Mutational analysis of a nanobody designed against a bacterial KTSC domain-containing protein

The nanobody covered a surface of a bacterial KTSC domain-containing protein made mostly of loops, with adjoining strands. This surface mixed aromatic side chains, including a pair of neighboring tryptophans, with charged residues and exposed backbone. All structures and binding effects described here were computed rather than measured and, however plausible, remain predictions.

Target sequence: MEQIINGLKYDTERAALVATDRWWDGQNFERNGRNTYLYRTKAGRFFVHRTSLRQGERDHIEPVSPDDARQYYEDLPEHEMTYAEAFGDEAPEA

Starting nanobody sequence: QVQLVESGGSLVQPGGSLRLSCAASGRTSITITTGWFRQAPGKEREFVAAINGSGTRTNYADSAKGRFTLSRDNTKNTVYLQMNSLKPDDTAVYYCAALTADKVSYNLEDNFYWGQGTQVTVSS

Here is the predicted structure of the unmutated complex.
């Protein structure tokens, strides 16, 4: 999916996937195709791609701040990168 | 688009071992879950094993547990299926499958990119 937002091109086929809630274990079924994907562009910008198969809902891209991206990383169960790979720093110890 | 190329399928005797490889190319940044299915003649395609993107979680069909091991090398965009203690019932075409990020469907098979398949034959 490709979309121009505020003069910048966001492309899920060119960006790196960071985290998602999409998964498959051999027996699970999709929840109306509602999935969230956190991406990082080559320039280091973050965006979210949301999908749905439900009538009246549409796929879309939303640019997000680095702080919001960290929150998505914490909330999404599947990670394609470590936190340090995604954000360039380690999460502080509590 | 993602292209998947399987290799390593062969004829092997019962009790033998094989290692299958699945190399991904193209738009590999959208490969989330990668795994293996198989299809024997006259049977439906069945799940064998799957591994998540980071390689930290694996799932195996009951028929594969204890005999097959799935791993991945993300520096090579390659997933491996090590098959040990092979039986004649393991004879099938083995397909690599990668879960899509950009195509979601109620039809299970439409959620994957598929390879061409590699033949595994277990016979004396």

Residues were numbered sequentially along each chain, not by an antibody scheme. Every mutation was made in the binder, and each design was compared with the baseline, the best design up to that point.

The first design carried Ile30Pro + Ile32Val + Leu99Thr. In CDR1, Ile30 had no steady contact, while Ile32 lay against target Leu17, Thr20, Arg22 and Tyr37. Leu99 in CDR3 covered target Arg22, Trp23 and Trp24. Introduced together, the mutations were a predicted setback for binding. No reliable pose emerged, but shrinking two hydrophobic side chains may have cost packing. The starting sequence remained the baseline.

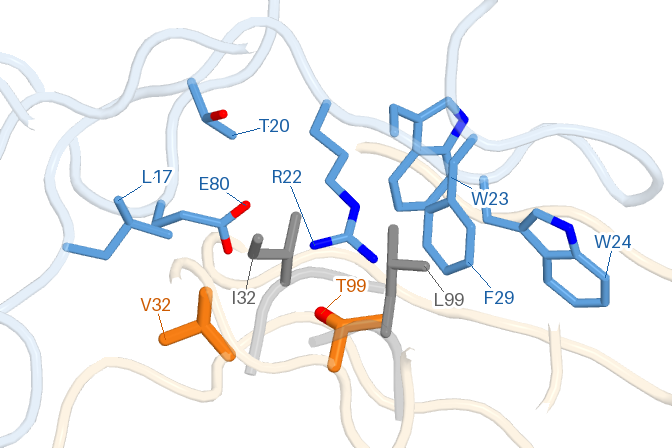
Ile32Val and Leu99Thr near target Leu17, Thr20, Arg22, Trp23 and Trp24, with old side chains gray, new ones orange and target residues blue. Here and below, any dashes link polar atoms that lie close in one sampled model; the text goes by what most predictions agree on, which may be fewer bonds.

Val104Tyr + Tyr106Ser altered CDR3, where Val104 touched target Gly33 and Leu53, and Tyr106 touched target Leu53 and hydrogen-bonded to target Asn32. With this pair, the modelled hold on the target tightened. Tyr104 packed against target Arg22, Tyr37 and Leu53 and hydrogen-bonded to that tyrosine, while Ser106 made no lasting contact. Elsewhere, binder Ser54 bonded to the backbone of target His79, and a like-charge approach between binder Asp102 and target Glu13 disappeared. These gains probably outweighed the contacts lost at position 106, and both mutations were kept.

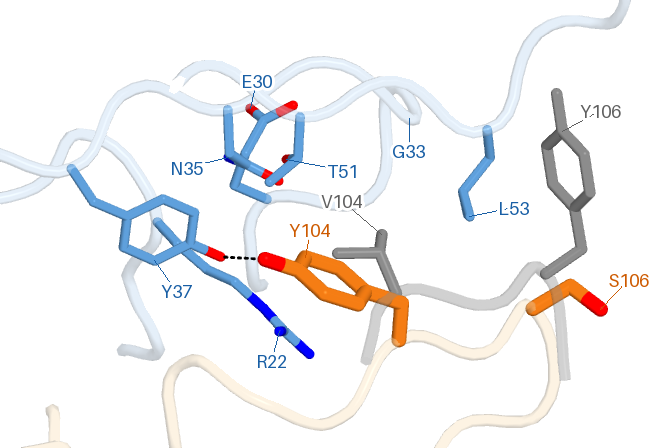
Val104Tyr and Tyr106Ser near target Arg22, Gly33, Tyr37 and Leu53.

Arg27Tyr replaced a CDR1 arginine that rested on target Glu13. Predicted binding worsened, and the mutation was dropped. The complex could not be modelled with confidence, although a flexible, positive side chain plausibly suited this acidic spot better than a ring.

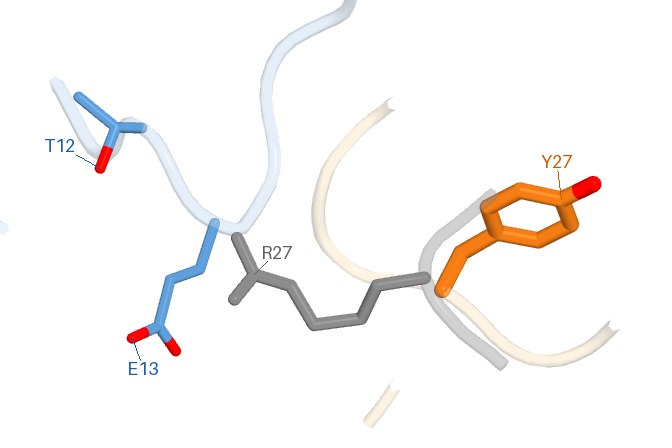
Arg27Tyr beside target Thr12 and Glu13.

Thr31Ile changed a CDR1 residue that only grazed target Leu17 and Glu80. Grafting it onto the baseline greatly improved the computed grip, and it was carried forward. Ile31 still only grazed target Glu80. Binder Tyr104 gained a hydrogen bond to target Asp59 and left target Arg22, while binder Ser54 lost its backbone bond. The contacts did not readily explain so large a gain, and an effect on loop shape was one possibility.

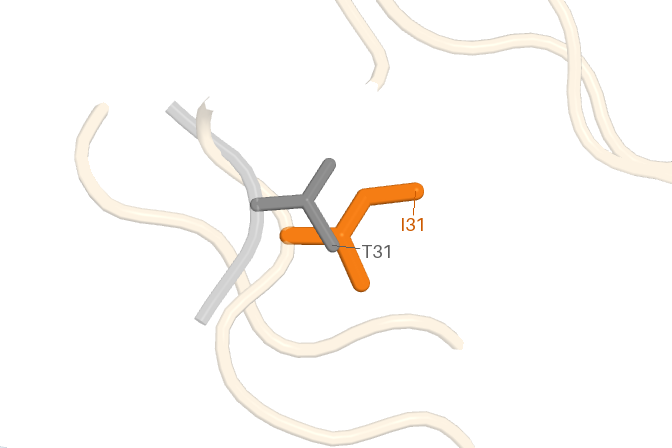
Thr31Ile, with no target residue near enough to be drawn.

Gly53Tyr + Leu108Glu involved a CDR2 glycine with no steady contact and a CDR3 leucine that lay on target Phe29. The pair was expected to strengthen the complex and joined the baseline. Tyr53 packed against target Glu80, and Glu108 retained the contact with target Phe29. Binder Ile32 also reached target Glu78, and binder Thr33 reached target Trp24. Filling the space beside the former glycine may have helped, but neither mutation was tested alone.

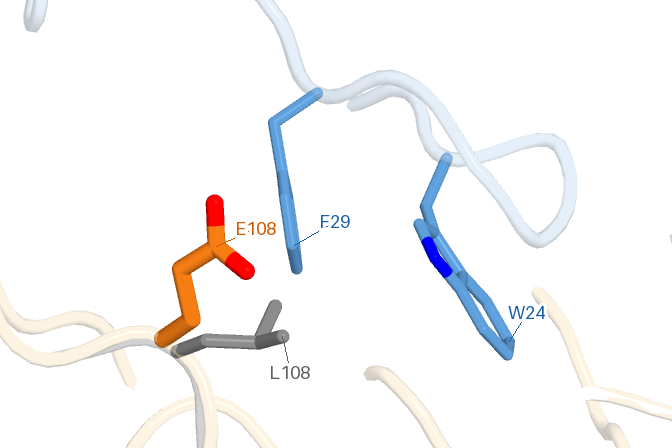
Leu108Glu beside target Trp24 and Phe29.

The next design was Ala50Pro + Asn52Lys + Tyr104Leu. In CDR2, Ala50 touched target Trp24 and Asn52 hydrogen-bonded to target Glu78, while Tyr104 in CDR3 lay on target Thr51 and bonded to target Asp59. Following these mutations, the nanobody was predicted to bind far less tightly, so the baseline stood. Pro50 met target Asp25, Lys52 formed a salt bridge with target Glu78, and Leu104 settled against target Arg22 and Leu53. Loss of the bond to Asp59, or strain from the proline, may have outweighed the new charge pair.

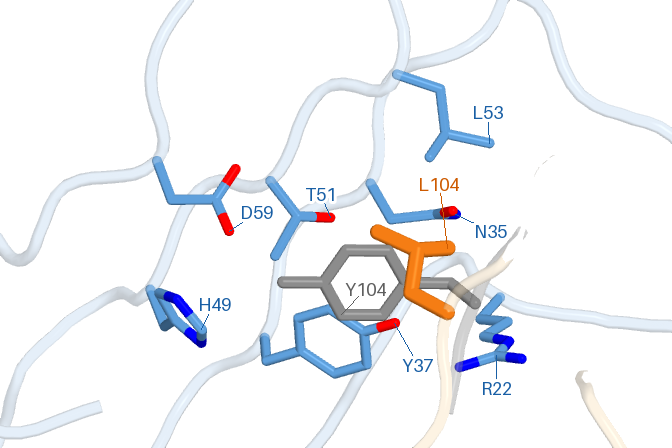
Tyr104Leu among target Arg22, Thr51, Leu53 and Asp59.

In Tyr53Lys + Ser105Val + Glu108Asp, the outgoing Tyr53 and Glu108 contacted target Glu80 and Phe29, respectively, and Ser105 in CDR3 brushed target Leu53. In this binder, the combination was a computed setback and was not kept. All three contacts persisted, and Asp108 added a salt bridge to target Arg31, so the contacts left the decline unexplained.

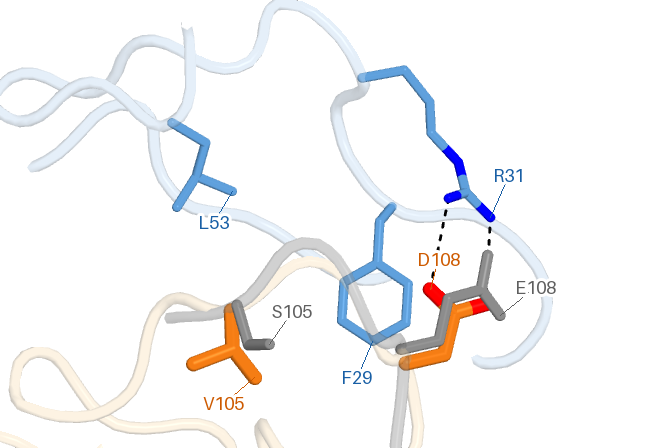
Glu108Asp and Ser105Val near target Phe29, Arg31 and Leu53.

Arg27Leu + Ile30Phe lay in CDR1. Arg27 now hydrogen-bonded to the backbone of target Thr12 and Ala15 as well as touching target Glu13, and Ile30 skimmed target Leu17 and Glu80. With these mutations, the predicted hold loosened, and neither was retained. Phe30 packed against target Glu13 and Leu17, but Leu27 found no steady partner. The added packing probably failed to replace the arginine's hydrogen bonds.

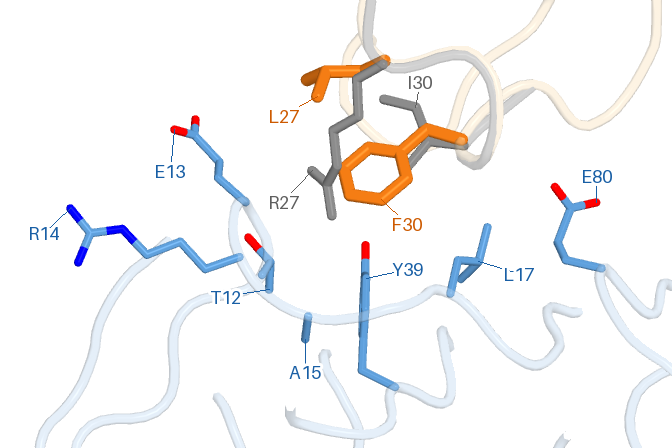
Ile30Phe and Arg27Leu near target Thr12, Glu13, Ala15 and Leu17.

Gly35Tyr + Tyr53His + Ser54Tyr spanned CDR1 and CDR2. Gly35 and Ser54 made only marginal contact with target Trp24 and His79, respectively, and Tyr53 lay on target Glu80. Modelled binding improved, and this design became the baseline. Tyr35 packed against target Trp24 and bonded to its backbone, His53 stayed on target Glu80, and Tyr54 covered target His79 and Met81 while bonding to the backbone of target Thr82. Binder Arg57 gained contact with target Trp23 and a salt bridge to target Glu30, although binder Thr33 and Ala50 left target Trp24. The tyrosines likely filled space that the small residues had left open, but their contributions were not separated.

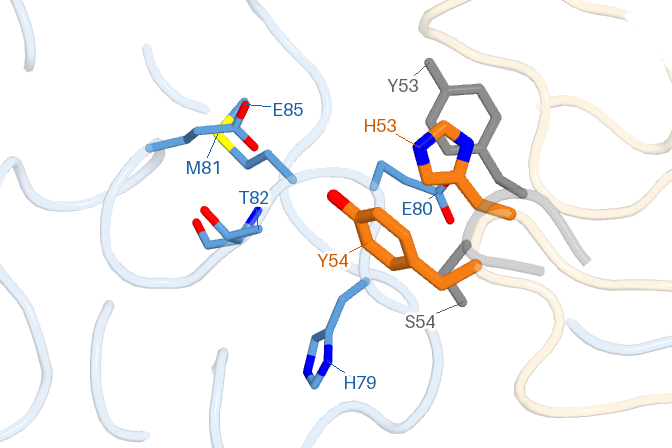
Ser54Tyr and Tyr53His near target His79, Glu80, Met81 and Thr82.

Thr100Asp changed a CDR3 residue whose backbone hydrogen-bonded to target Arg22. Placing it on the baseline sharply loosened the predicted grip, and it was discarded. The backbone bond survived, but binder Ile32 lost contact with target Glu78, and binder Leu99 with target Trp23. The carboxylate may have been costly to shield from water, or may have disturbed the loop.

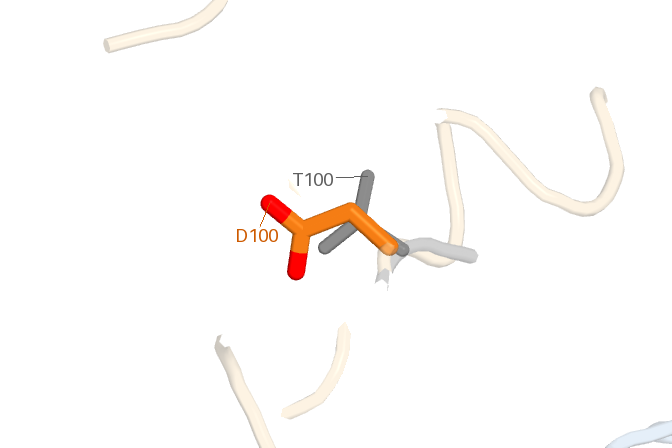
Thr100Asp, with no target residue within drawing range.

Ile32Thr + Arg57Tyr replaced an isoleucine lying against target Thr20, Arg22 and Glu78, and a CDR2 arginine that touched target Trp23 and formed salt bridges with target Glu30 and Glu78. The pair was expected to weaken the complex greatly and was not adopted. No dependable pose was obtained. Reduced hydrophobic packing and lost charge pairing were both plausible causes.

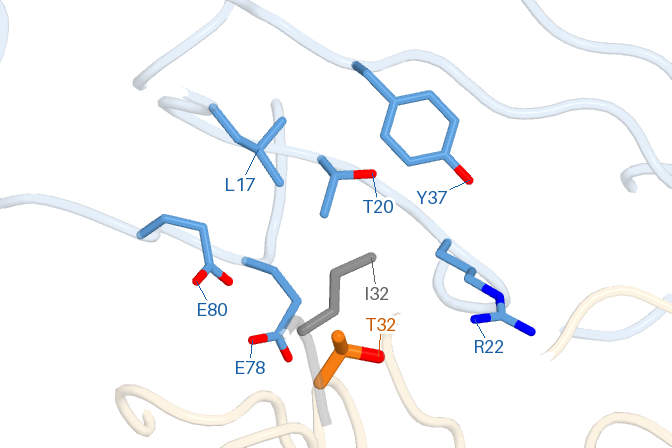
Ile32Thr among target Leu17, Thr20, Arg22, Tyr37 and Glu78.

Tyr35Gly + Ser106Tyr restored two starting residues. Tyr35 had packed against and hydrogen-bonded to target Trp24, whereas Ser106 scarcely reached target Leu53. After these reversions, the nanobody was predicted to bind much less tightly, and the baseline was unchanged. The binder could not be placed reliably, but removal of the ring beside target Trp24 offered a likely explanation.

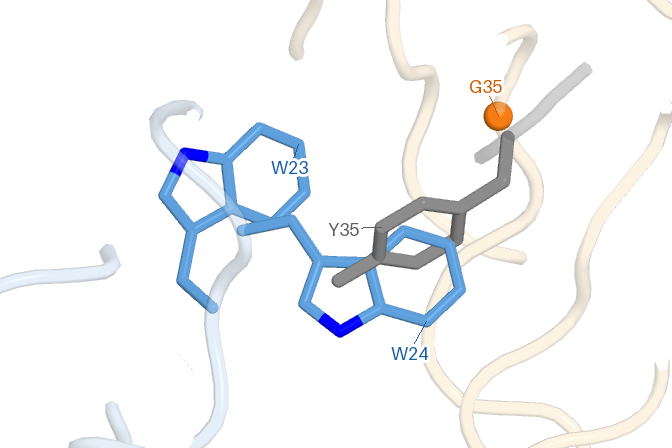
Tyr35Gly beside target Trp23 and Trp24.

Arg57Glu + Tyr104Phe changed the arginine paired with target Glu30 and Glu78 and the tyrosine bonded to target Asp59. Introduced into the baseline, the mutations were a large predicted setback and were set aside. With no trustworthy pose, the reasons were only inferred: Glu57 would face like charges, and Phe104 lacked the hydroxyl needed to bond to the aspartate.

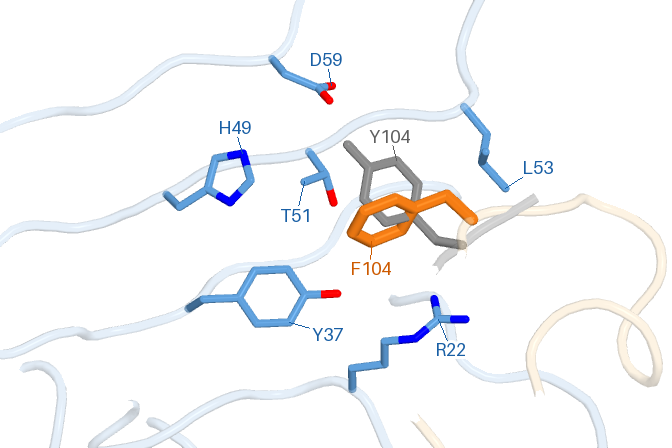
Tyr104Phe among target Tyr37, His49, Thr51 and Asp59.

Before Tyr54Phe + Ala101Pro + Tyr104Arg, binder Tyr54 engaged target His79, Met81 and Thr82, Ala101 in CDR3 touched target Leu17 and Tyr37, and Tyr104 met target Thr51 and Asp59. With the three mutations, the computed hold was about the same, and the baseline was retained. Phe54 lost the hydrogen bond but lay along target His79 through Thr82, and Pro101 kept the alanine's partners. Arg104 touched target Thr51 and formed a salt bridge with target Asp59, suggesting that another long hydrogen-bond donor could stand in for tyrosine.

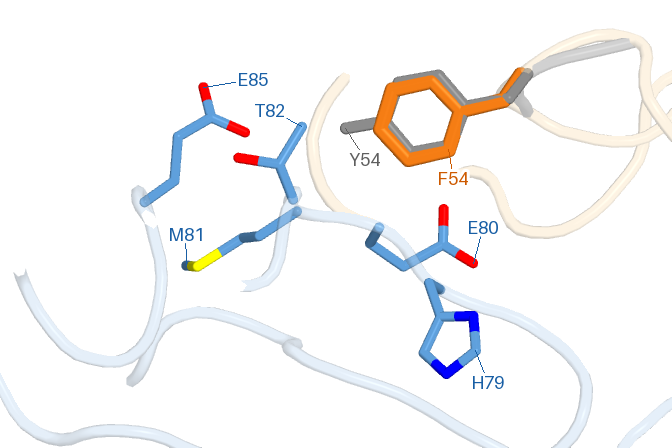
Tyr54Phe near target His79, Glu80, Met81 and Thr82.

Asn52Phe + Tyr54Asp + Tyr104Val replaced residues that hydrogen-bonded to target Glu78, Thr82 and Asp59, respectively. Predicted binding worsened markedly, and the design was dropped. Its pose was uncertain, but it probably gave up those bonds and the aromatic packing at position 54, while bringing a negative charge toward an acidic loop.

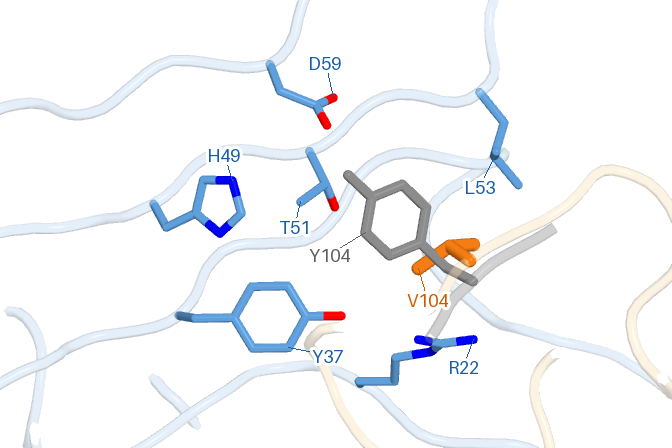
Tyr104Val, laid onto the earlier design's pose, near target Thr51, Leu53 and Asp59.

Tyr54Phe + Ser106Ala removed hydroxyls from the tyrosine bonded to target Thr82 and the serine at the edge of target Leu53. The pair was expected to leave the complex about as stable, and the baseline stayed. Phe54 again lay along target His79 through Thr82, Ala106 remained peripheral, and binder Thr100 lost its backbone bond to target Arg22. The ring at position 54 thus appeared to matter more than its hydroxyl.

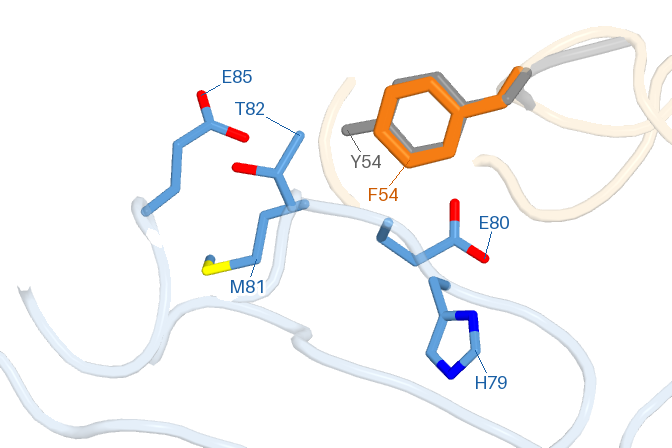
Tyr54Phe alongside target His79 through Thr82 and Glu85.

Ile30Gln altered a CDR1 residue in light contact with target Leu17. Following this mutation, the nanobody was predicted to bind far less tightly, so isoleucine was kept. Gln30 just reached target Thr12. Binder Arg27 lost its bonds to the backbone of target Thr12 and Ala15, and binder Arg57 lost its salt bridge to target Glu30. Ile30 may therefore have helped position CDR1 despite making little contact itself.

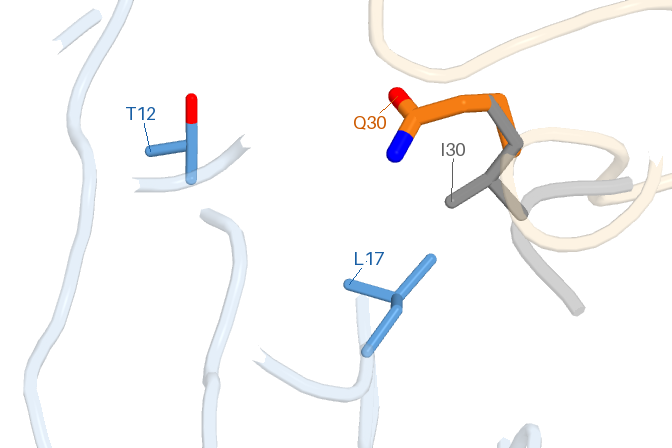
Ile30Gln near target Thr12 and Leu17.

Tyr35Gly + Asn52Ser + His53Gly changed residues in contact with target Trp24, Glu78 and Glu80, respectively. Grafting them onto the baseline greatly loosened the modelled grip, and none was kept. Gly35 and Ser52 hardly reached their partners, and Gly53 had no stable contact. Binder Thr33 and Ala50 returned to target Trp24, but apparently could not make up for the lost packing and hydrogen bonds.

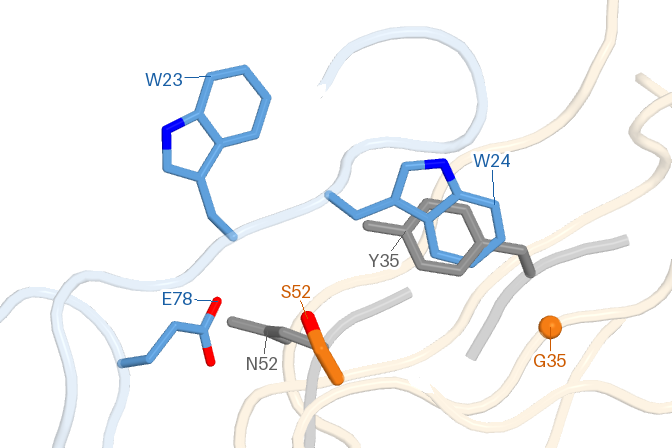
Tyr35Gly and Asn52Ser near target Trp23, Trp24 and Glu78.

The best design overall was the ninth, which differed from the start by Thr31Ile + Gly35Tyr + Gly53His + Ser54Tyr + Val104Tyr + Tyr106Ser + Leu108Glu. It was predicted to bind far better than the starting nanobody, with a confidently modelled interface.

Final nanobody sequence: QVQLVESGGSLVQPGGSLRLSCAASGRTSIIITTYWFRQAPGKEREFVAAINHYGTRTNYADSAKGRFTLSRDNTKNTVYLQMNSLKPDDTAVYYCAALTADKYSSNEEDNFYWGQGTQVTVSS

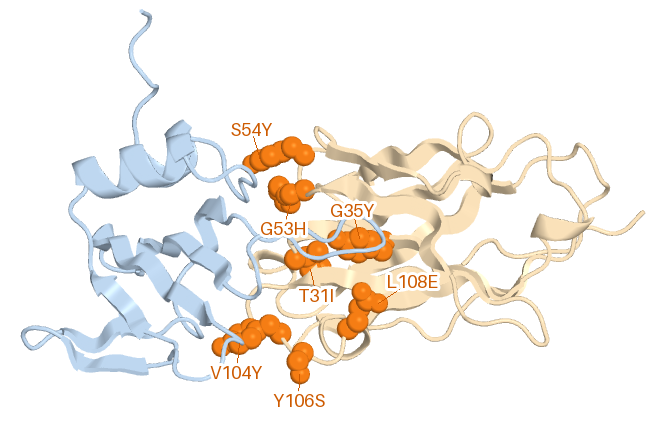
The whole final complex, with the target pale blue, the binder pale orange and side chains that differ from the start shown as orange spheres.

Taken together, the predictions favored a binder that surrounded target Trp24 with aromatic residues, here Tyr35, Phe37, Phe47 and Phe112, of which only position 35 was varied. Hydrophobic Ile32 and Leu99 of the binder lay against target Arg22, which also bonded to the CDR3 backbone. The target's acidic residues were best met by hydrogen-bond donors or positive charges: binder Asn52 at target Glu78, binder Arg57 at target Glu30 and Glu78, and tyrosine or arginine at binder position 104 for target Asp59. Rings at binder positions 53 and 54 suited the target loop from His79 to Thr82, and binder Arg27 suited the backbone around target Glu13. Single mutations favored isoleucine at binder positions 30 and 31, although neither made much contact.

The predictions argued against tyrosine at binder position 27, glutamine at 30 and aspartate at 100. With less certainty, because the mutations came in groups, they also disfavored shrinking residues 32, 35 or 99, replacing Asn52 or Arg57, and leaving position 104 without a donor. An added salt bridge was no assurance of better predicted binding.